Designing a minibinder against protease synthase and sporulation negative regulatory protein PAI 1

The target was protease synthase and sporulation negative regulatory protein PAI 1, from unclassified Candidatus Hydrogenedentes.

Target sequence: MAASEHEPLSFSRLAPCHIPLLIPLETESYPEPWTFNMFMQEVSNENSRFFLMFEGGRLAGYGGFWLLVDEIHITRVTIAPTLRGRGLAKRLMEYLFEAAHHCGAHTAWLEVRASNLRAIRLYEDLGFVHKGCRKAYYQRTNEDAMVMTRTIGTDIG

Starting binder sequence: MTEEEKKIQEMYDKATDQERNAMVAVGLLNPYYGGQLAFSQMSEEEKKESLKRLNKTLKHLREKR

Folding the sequences together gives this model.
């Protein structure tokens, strides 16, 4: 069923020229934001797939994964705060799953702060299930990570 | 450090960037802290499963040449 009919969504693979656009949103979204050079490492990494999502020319979000043979490890999923609550994180994740399927991946993995109930619920709605816990994974805040996984593009779905 | 942890540290020290990313992805390394501390609370079964996934990825990376 189609989502709302605001401006259309478009997706672009991360390129160096995009990085200045991402930095303000990254800085406001994370206590330990990625730097320009860390985004450049994603550009150079042949196993990285990292994308921007635009709504009518406006940056709405970004995210990506590392491809590891037949698995992916999701590295970032970020939505502009003023655009949250519209299902855009789901749209970005669905785009990532399609890209992963095209690359031959069968399984997706991620870590998420155990206290981030909103993200956990989103991932559960997207078919992720709890797989494990990494104690004190986020040492600065002394928080555990929940490990979640799902299948990609198989008849399980 | 146990003997297993010493072997994992040696693997990390010699790893390419792609191999380190694989070690992070399977839970053997914490990207923020060098990785060995992330193993301290894993059960032996969790370590075995992570090493199995890692070895599959490493075999593929070495065979792509």
């Amino acid at each position: 069923m189609a989502a709302s009919e605001h401006e259309p969504l478009s997706f672009s693979r991360l390129a160096p020229c995009h990085i200045p656009l991402l930095i303000p949103l990254e800085t406001e979204s994370y206590p330990e934001p990625w730097t320009f050079n860390m985004f450049m490492q994603e550009v150079s990494n042949e196993n990285s797939r990292f994308f921007l999502m635009f709504e009518g020319g406006r940056l709405a979000g970004y995210g990506g994964f590392w491809l590891l043979v037949d698995e992916i490890h999701i590295t970032r999923v970020t939505i502009a705060p003023t655009l949250r609550g519209r299902g855009l994180a789901k749209r970005l994740m669905e785009y990532l799953f399609e890209a992963a399927h095209h690359c031959g991946a069968h399984t997706a993995w991620l870590e998420v702060r155990a206290s981030n109930l909103r993200a956990i619920r989103l991932y559960e709605d997207l078919g992720f299930v709890h797989k494990g816990c990494r104690k004190a994974y986020y040492q600065r805040t002394n928080e555990d990570a929940m490990v979640m996984t799902r299948t990609i593009g198989t008849d399980i779905g | 450090m146990t003997e297993e942890e010493k072997k994992i540290q040696e693997m990390y020290d010699k790893a390419t960037d792609q191999e380190r990313n694989a070690m992070v992805a399977v839970g053997l390394l914490n990207p923020y802290y060098g990785g060995q501390l992330a193993f301290s609370q894993m059960s032996e079964e969790e370590k075995k499963e992570s090493l199995k996934r890692l070895n599959k990825t490493l075999k593929h990376l070495r065979e792509k040449r």

Binding was never measured; every structure and outcome here was a computed prediction.

The first variant made four swaps in the binder, Asn21→Phe, Val26→Ile, Glu49→Asp and Leu61→Phe, and predicted affinity increased. In helix 2, Asn21 had rested against target Trp66, whereas the larger phenylalanine also reached target Asn47 and Leu68. Ile26 and the unchanged Ala22 settled against that same leucine as the binder shifted. In helix 4, Asp49 and Phe61 only grazed the target. Better cover of a greasy patch was a plausible explanation, though no single swap could take the credit. All four were carried forward as the running best.

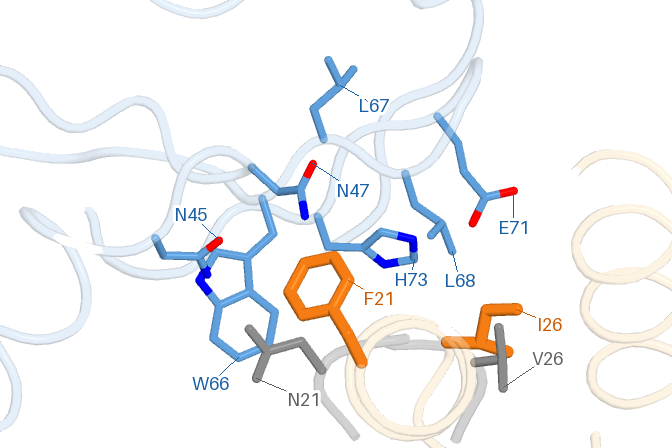
Asn21→Phe and Val26→Ile near target Asn47, Trp66 and Leu68, with old side chains in gray, new ones in orange and target residues in blue. Dashes in these pictures mark polar contacts in a single prediction; some don't hold up in repeat predictions, and the text doesn't count them.

Combining Pro31→Glu, Gln36→Pro, Gln41→Asn and Met42→Glu gave a variant far inferior by the score. The model could not place it reliably, so only the old contacts offered clues. In the running best, Gln36 in helix 3 had hydrogen bonded to target Gln139, and loop residue Met42 had leaned on target Arg134. Proline could have distorted that helix, but the swaps were not separable.

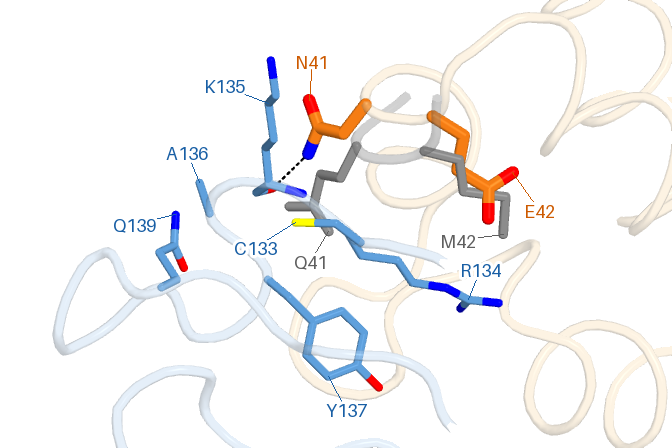
Gln41→Asn and Met42→Glu beside target Cys133, Arg134 and Lys135.

With Gly27→Asp, Asn30→Val, Ala38→Tyr and Gln41→Asn, the design was less likely to bind, by the model. No dependable complex emerged. Binder loop residue Asn30 had hydrogen bonded to the backbone of target Tyr137, something a valine side chain cannot do. Gly27 and Ala38 had both skimmed target Arg134, so larger residues may have crowded it.

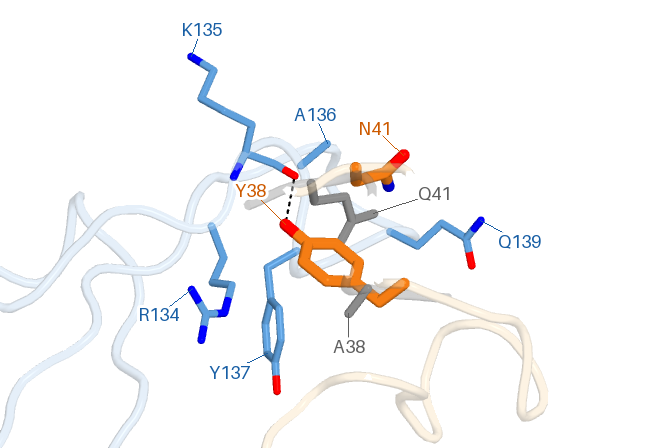
Gln41→Asn and Ala38→Tyr near target Arg134, Lys135 and Tyr137.

The set Ala25→Val, Gly27→Ala, Tyr32→Leu and Arg53→Glu was predicted to weaken binding greatly. Its position on the target was uncertain. Arg53, in binder helix 4, had formed a salt bridge with target Glu71, and a glutamate there would bring like charges together. Ala25 had nestled against target Trp66 and His73, perhaps with little room for a branched side chain. Either change might have contributed.

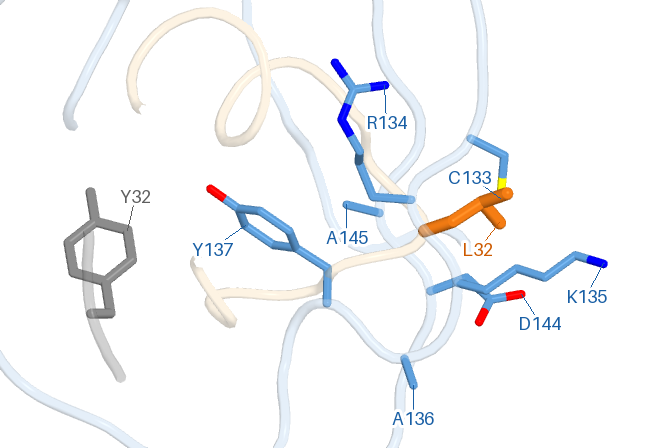
Tyr32→Leu, with the variant laid onto the earlier design's pose and target Arg134, Lys135 and Tyr137 drawn.

Next came Phe21→Leu, Ala25→Gly, Glu46→Met and Arg53→Ile, and predicted affinity decreased sharply. There was no trustworthy arrangement to inspect, but all four binder positions had been in contact with the target. Glu46, in helix 4, had paired with target Arg134, as Arg53 had with target Glu71. Both charges were removed along with the ring at position 21, while glycine tends to loosen a helix. The blame could not be divided.

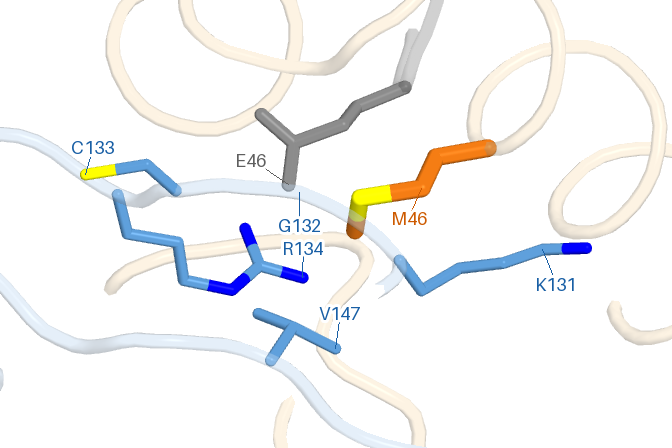
Glu46→Met near target Gly132, Cys133, Arg134 and Val147.

On its own, Phe21→Ile was inferior by the score. Isoleucine still met target Trp66 but no longer reached Asn47 or Leu68 beside it. Farther away, binder Tyr33 and Glu46 lost hydrogen bonds to the target backbone. The shorter, branched side chain apparently could not span the surface that the flat ring had covered.

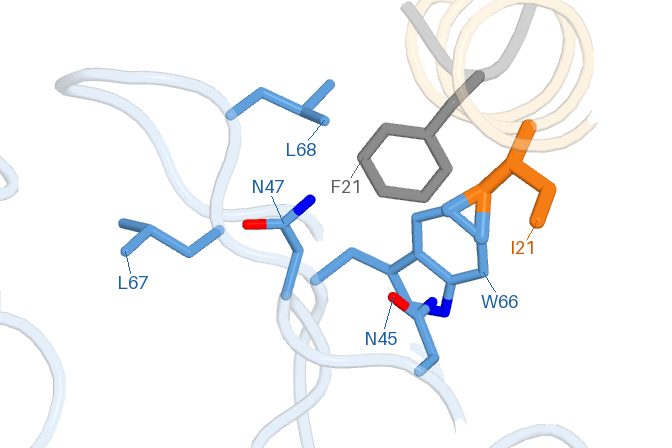
Phe21→Ile with target Asn47, Trp66 and Leu68.

A variant carrying Phe21→Glu, Asn30→Val, Tyr32→Ile and Glu46→Gln was much less likely to bind, by the model. The prediction settled on no convincing complex. Putting a charge where Phe21 had covered target Trp66 and Leu68 was probably costly, since charged groups resist leaving water. However, Tyr32 had also lain against target Met38, and the other two binder residues had made polar contacts, so several causes were possible.

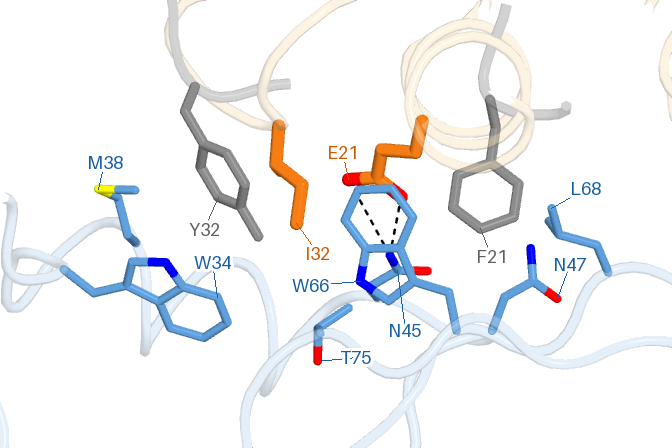
Phe21→Glu and Tyr32→Ile with target Trp34, Met38, Trp66 and Leu68.

The single swap Arg53→Trp was predicted to weaken binding severely. Arginine had done two jobs, pairing with the charge of target Glu71 and lying against target Trp109. Tryptophan offered a broad ring but no positive charge, and the binder could no longer be placed with confidence. Lost charge, added bulk or both could have been responsible.

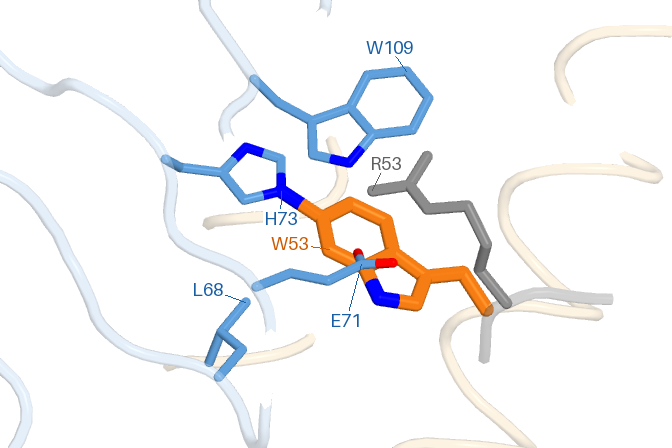
Arg53→Trp near target Glu71, His73 and Trp109.

After Glu46→Arg, predicted affinity decreased steeply. The binder's glutamate had touched target Gly132, hydrogen bonded to the backbone of target Cys133 and formed a salt bridge with target Arg134. The new contacts were too uncertain to read, but a long, positive side chain would probably be repelled by a strand bearing both Lys131 and Arg134.

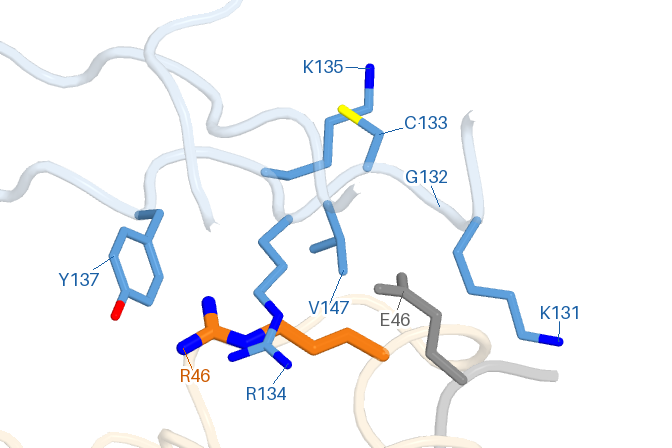
Glu46→Arg near target Lys131, Cys133 and Arg134.

Val24→Met left predicted affinity essentially unchanged. Valine, in helix 2, had sat firmly against target Trp66, whereas methionine only brushed it. Elsewhere, binder Asp49 gained a salt bridge with target Lys131. The two effects may have offset each other, or the position may simply have been tolerant. The running best kept its valine.

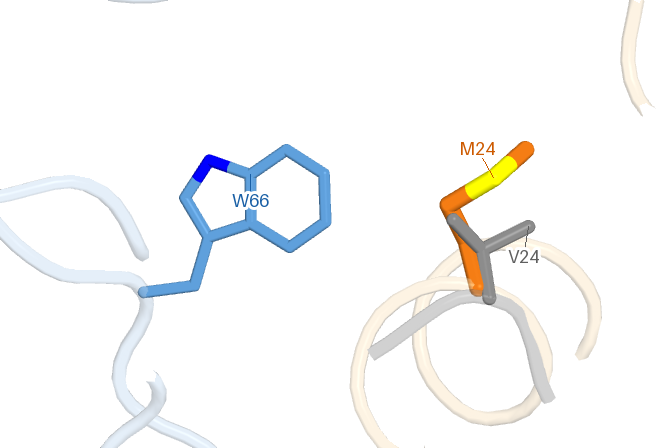
Val24→Met beside target Trp66.

Together, Phe21→Leu, Glu46→Tyr, Lys56→Tyr and His60→Phe proved inferior by the score. Leu21 held on to target Trp66 and Leu68 but lost target Asn47. Along helix 4, Tyr46 met target Val147, and Tyr56 and Phe60 lay against target Val69. The salt bridges to target Arg134 and Asp70 disappeared, as did contacts from binder Tyr32 and Tyr33. The new aromatic packing seemingly did not repay the combined losses.

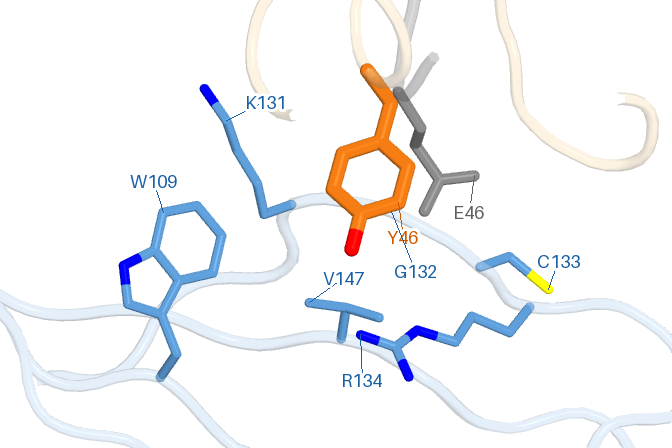
Glu46→Tyr with target Trp109, Arg134 and Val147.

Glu46→Leu, made alone, was predicted to strengthen binding greatly. Leucine gave up the glutamate's salt bridge and hydrogen bond and fitted against target Val147 instead. The backbone of target Cys133 found a new hydrogen bonding partner in binder Ser43, and Asp49 drew up against target Lys131. This suggested that the site suited a moderately sized hydrophobic residue, and that the salt bridge had been worth less than it looked. Leu46 joined the running best.

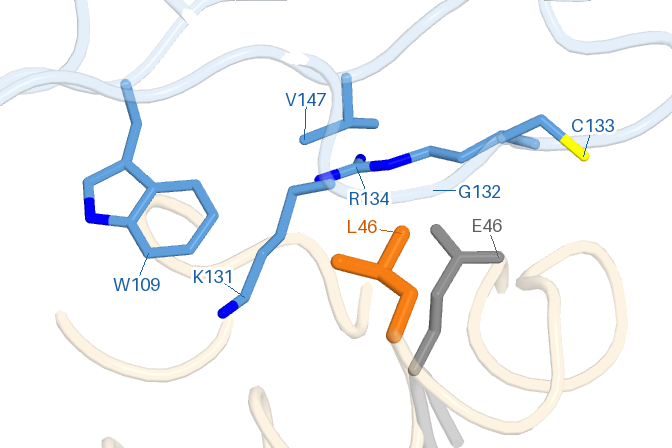
Glu46→Leu with target Lys131, Cys133, Arg134 and Val147.

On that background, Phe21→Lys, Asn30→Asp, Gln41→Asn and Leu46→Glu made the design far less likely to bind, by the model. No reliable binding geometry was found. Charges had replaced both the ring on target Trp66 and Leu68 and the leucine on target Val147. Undoing the previous gain presumably explained part of the fall, with the share of the other swaps unknown.

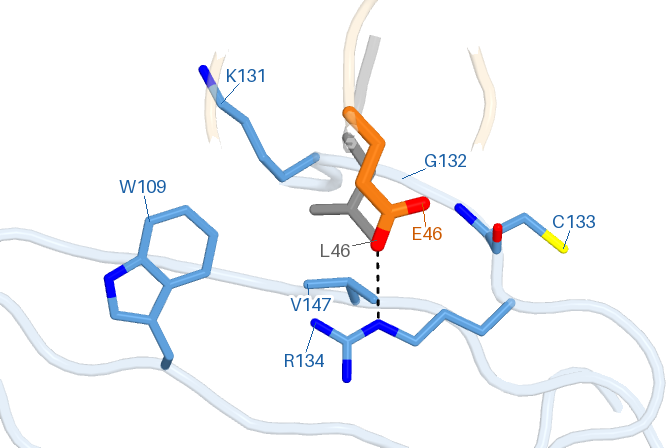
Leu46→Glu near target Gly132, Arg134 and Val147.

The combination of Leu29→Tyr, Tyr32→Gln, Gln36→Leu and Gln41→Asn was superior by the score. In helix 3, Asn41 kept the hydrogen bonds that glutamine had made to the backbone of target Lys135, while its packing moved from target Arg134 to that lysine. The other three new residues had no lasting contact with the target, and hydrogen bonds from binder Gln36 to target Gln139 and from binder Tyr33 to target Glu32 were lost. The contacts did not explain the gain. All four swaps entered the running best, including Gln41→Asn, whose earlier appearances in losing combinations had been a poor guide.

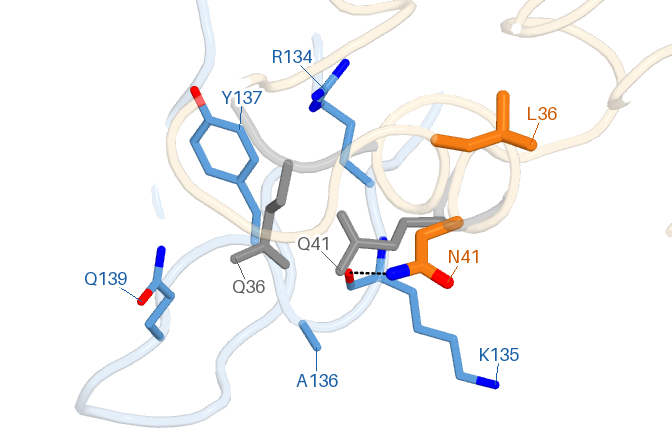
Gln41→Asn and Gln36→Leu near target Arg134, Lys135 and Gln139.

With Arg53→Gln, predicted affinity decreased by a wide margin. Glutamine still touched target Glu71 and added a hydrogen bond to the backbone of target Leu68, but the salt bridge and the contact with target Trp109 were gone. Binder Ala22 and Thr57 also came away from target Leu68. A shorter, neutral side chain seemed unable to replace arginine's charge and reach.

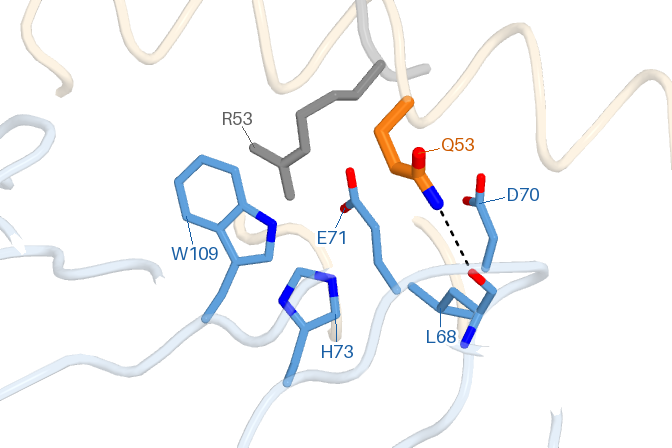
Arg53→Gln with target Leu68, Glu71 and Trp109.

The variant with Phe21→Met alone was far inferior by the score. Methionine kept target Asn47 and Trp66, but exchanged target Leu68 for target Asn45. Like isoleucine before it, it was hydrophobic yet missed that leucine. The likely lesson was that shape mattered here as well as greasiness, with a rigid ring covering the patch better than a flexible chain.

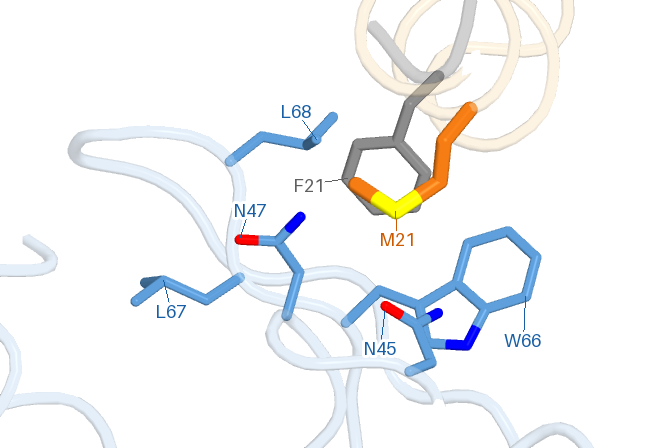
Phe21→Met with target Asn45, Asn47, Trp66 and Leu68.

Met42→Ile was about as likely to bind as the running best, by the model. At this loop position, methionine had only glanced off target Cys133 and Arg134. Isoleucine pressed more closely on that arginine, and binder Leu46 gained contact with target Gly132 and Arg134. The extra contacts brought no clear benefit, and the swap was not kept.

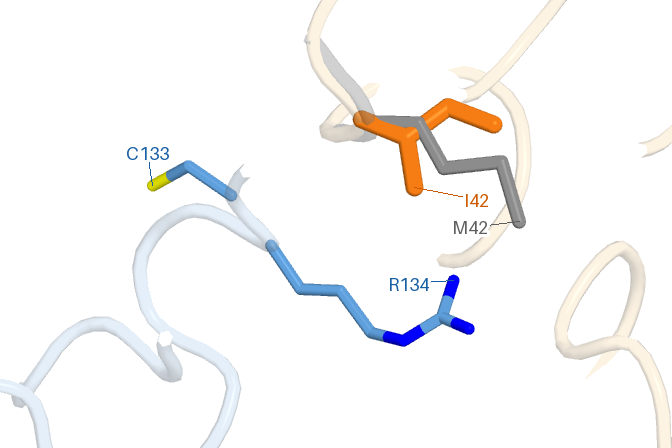
Met42→Ile beside target Cys133 and Arg134.

Tyr33→Phe, Ala38→Asn, Asp49→Asn and Arg53→Lys were jointly predicted to weaken binding greatly. Phe33 preserved the contact with target Gln139, and Asn38 reached target Tyr137. However, neutral Asn49 lost the salt bridge to target Lys131. Lys53, although positive, touched target Glu71 without forming a salt bridge and missed target Trp109. That was consistent with a need for arginine's flat, charged tip, though lysine was never tested alone.

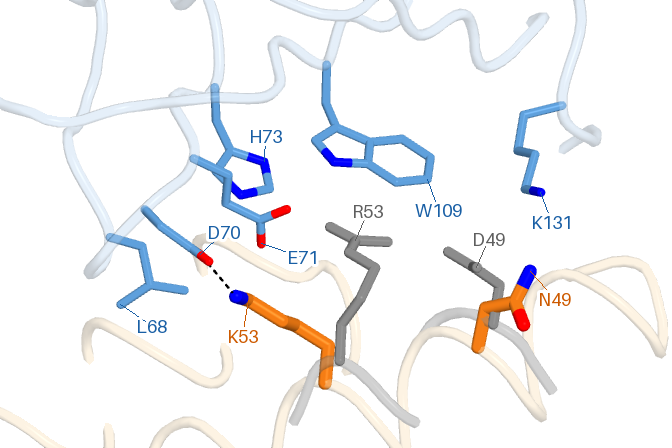
Arg53→Lys and Asp49→Asn with target Glu71, Trp109 and Lys131.

The best design overall, far superior to the start by the score, carried Asn21→Phe, Val26→Ile, Leu29→Tyr, Tyr32→Gln, Gln36→Leu, Gln41→Asn, Glu46→Leu, Glu49→Asp and Leu61→Phe.

Its sequence was: MTEEEKKIQEMYDKATDQERFAMVAIGLYNPQYGGLLAFSNMSEELKKDSLKRLNKTLKHFREKR

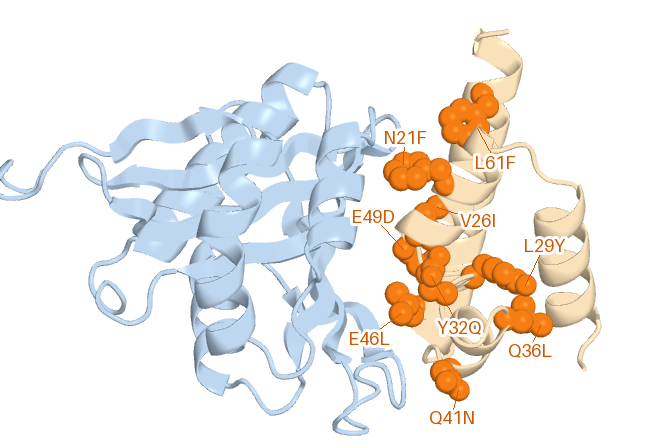
The whole final complex, with the target in pale blue, the binder in pale orange and the side chains that differ from the start as orange spheres.

Taken together, the predictions favored three binder anchors, each supported by single swaps. They were phenylalanine at position 21, spread across target Asn47, Trp66 and Leu68; leucine at 46, against target Val147; and arginine at 53, paired with target Glu71 and resting on target Trp109.

The supporting contacts were less directly tested. Binder Ala22, Val24, Ala25, Ile26 and Thr57 supplied small or hydrophobic side chains around target Trp66, Leu68 and His73. Binder Asn41 and Ser43 hydrogen bonded to the target backbone at Lys135 and Cys133, and the acidic Asp49 paired with target Lys131. Binder Tyr33 and His60 met target Gln139 and Val69, respectively. Methionine at 24 and isoleucine at 42 were tolerated without gain.

The predictions argued against trading the ring at 21 for an aliphatic chain, putting a charge at 46, especially a positive one, and replacing the arginine at 53. They favored well-fitted hydrophobic side chains over target Trp66, Leu68 and Val147, with the salt bridge to target Glu71 kept intact.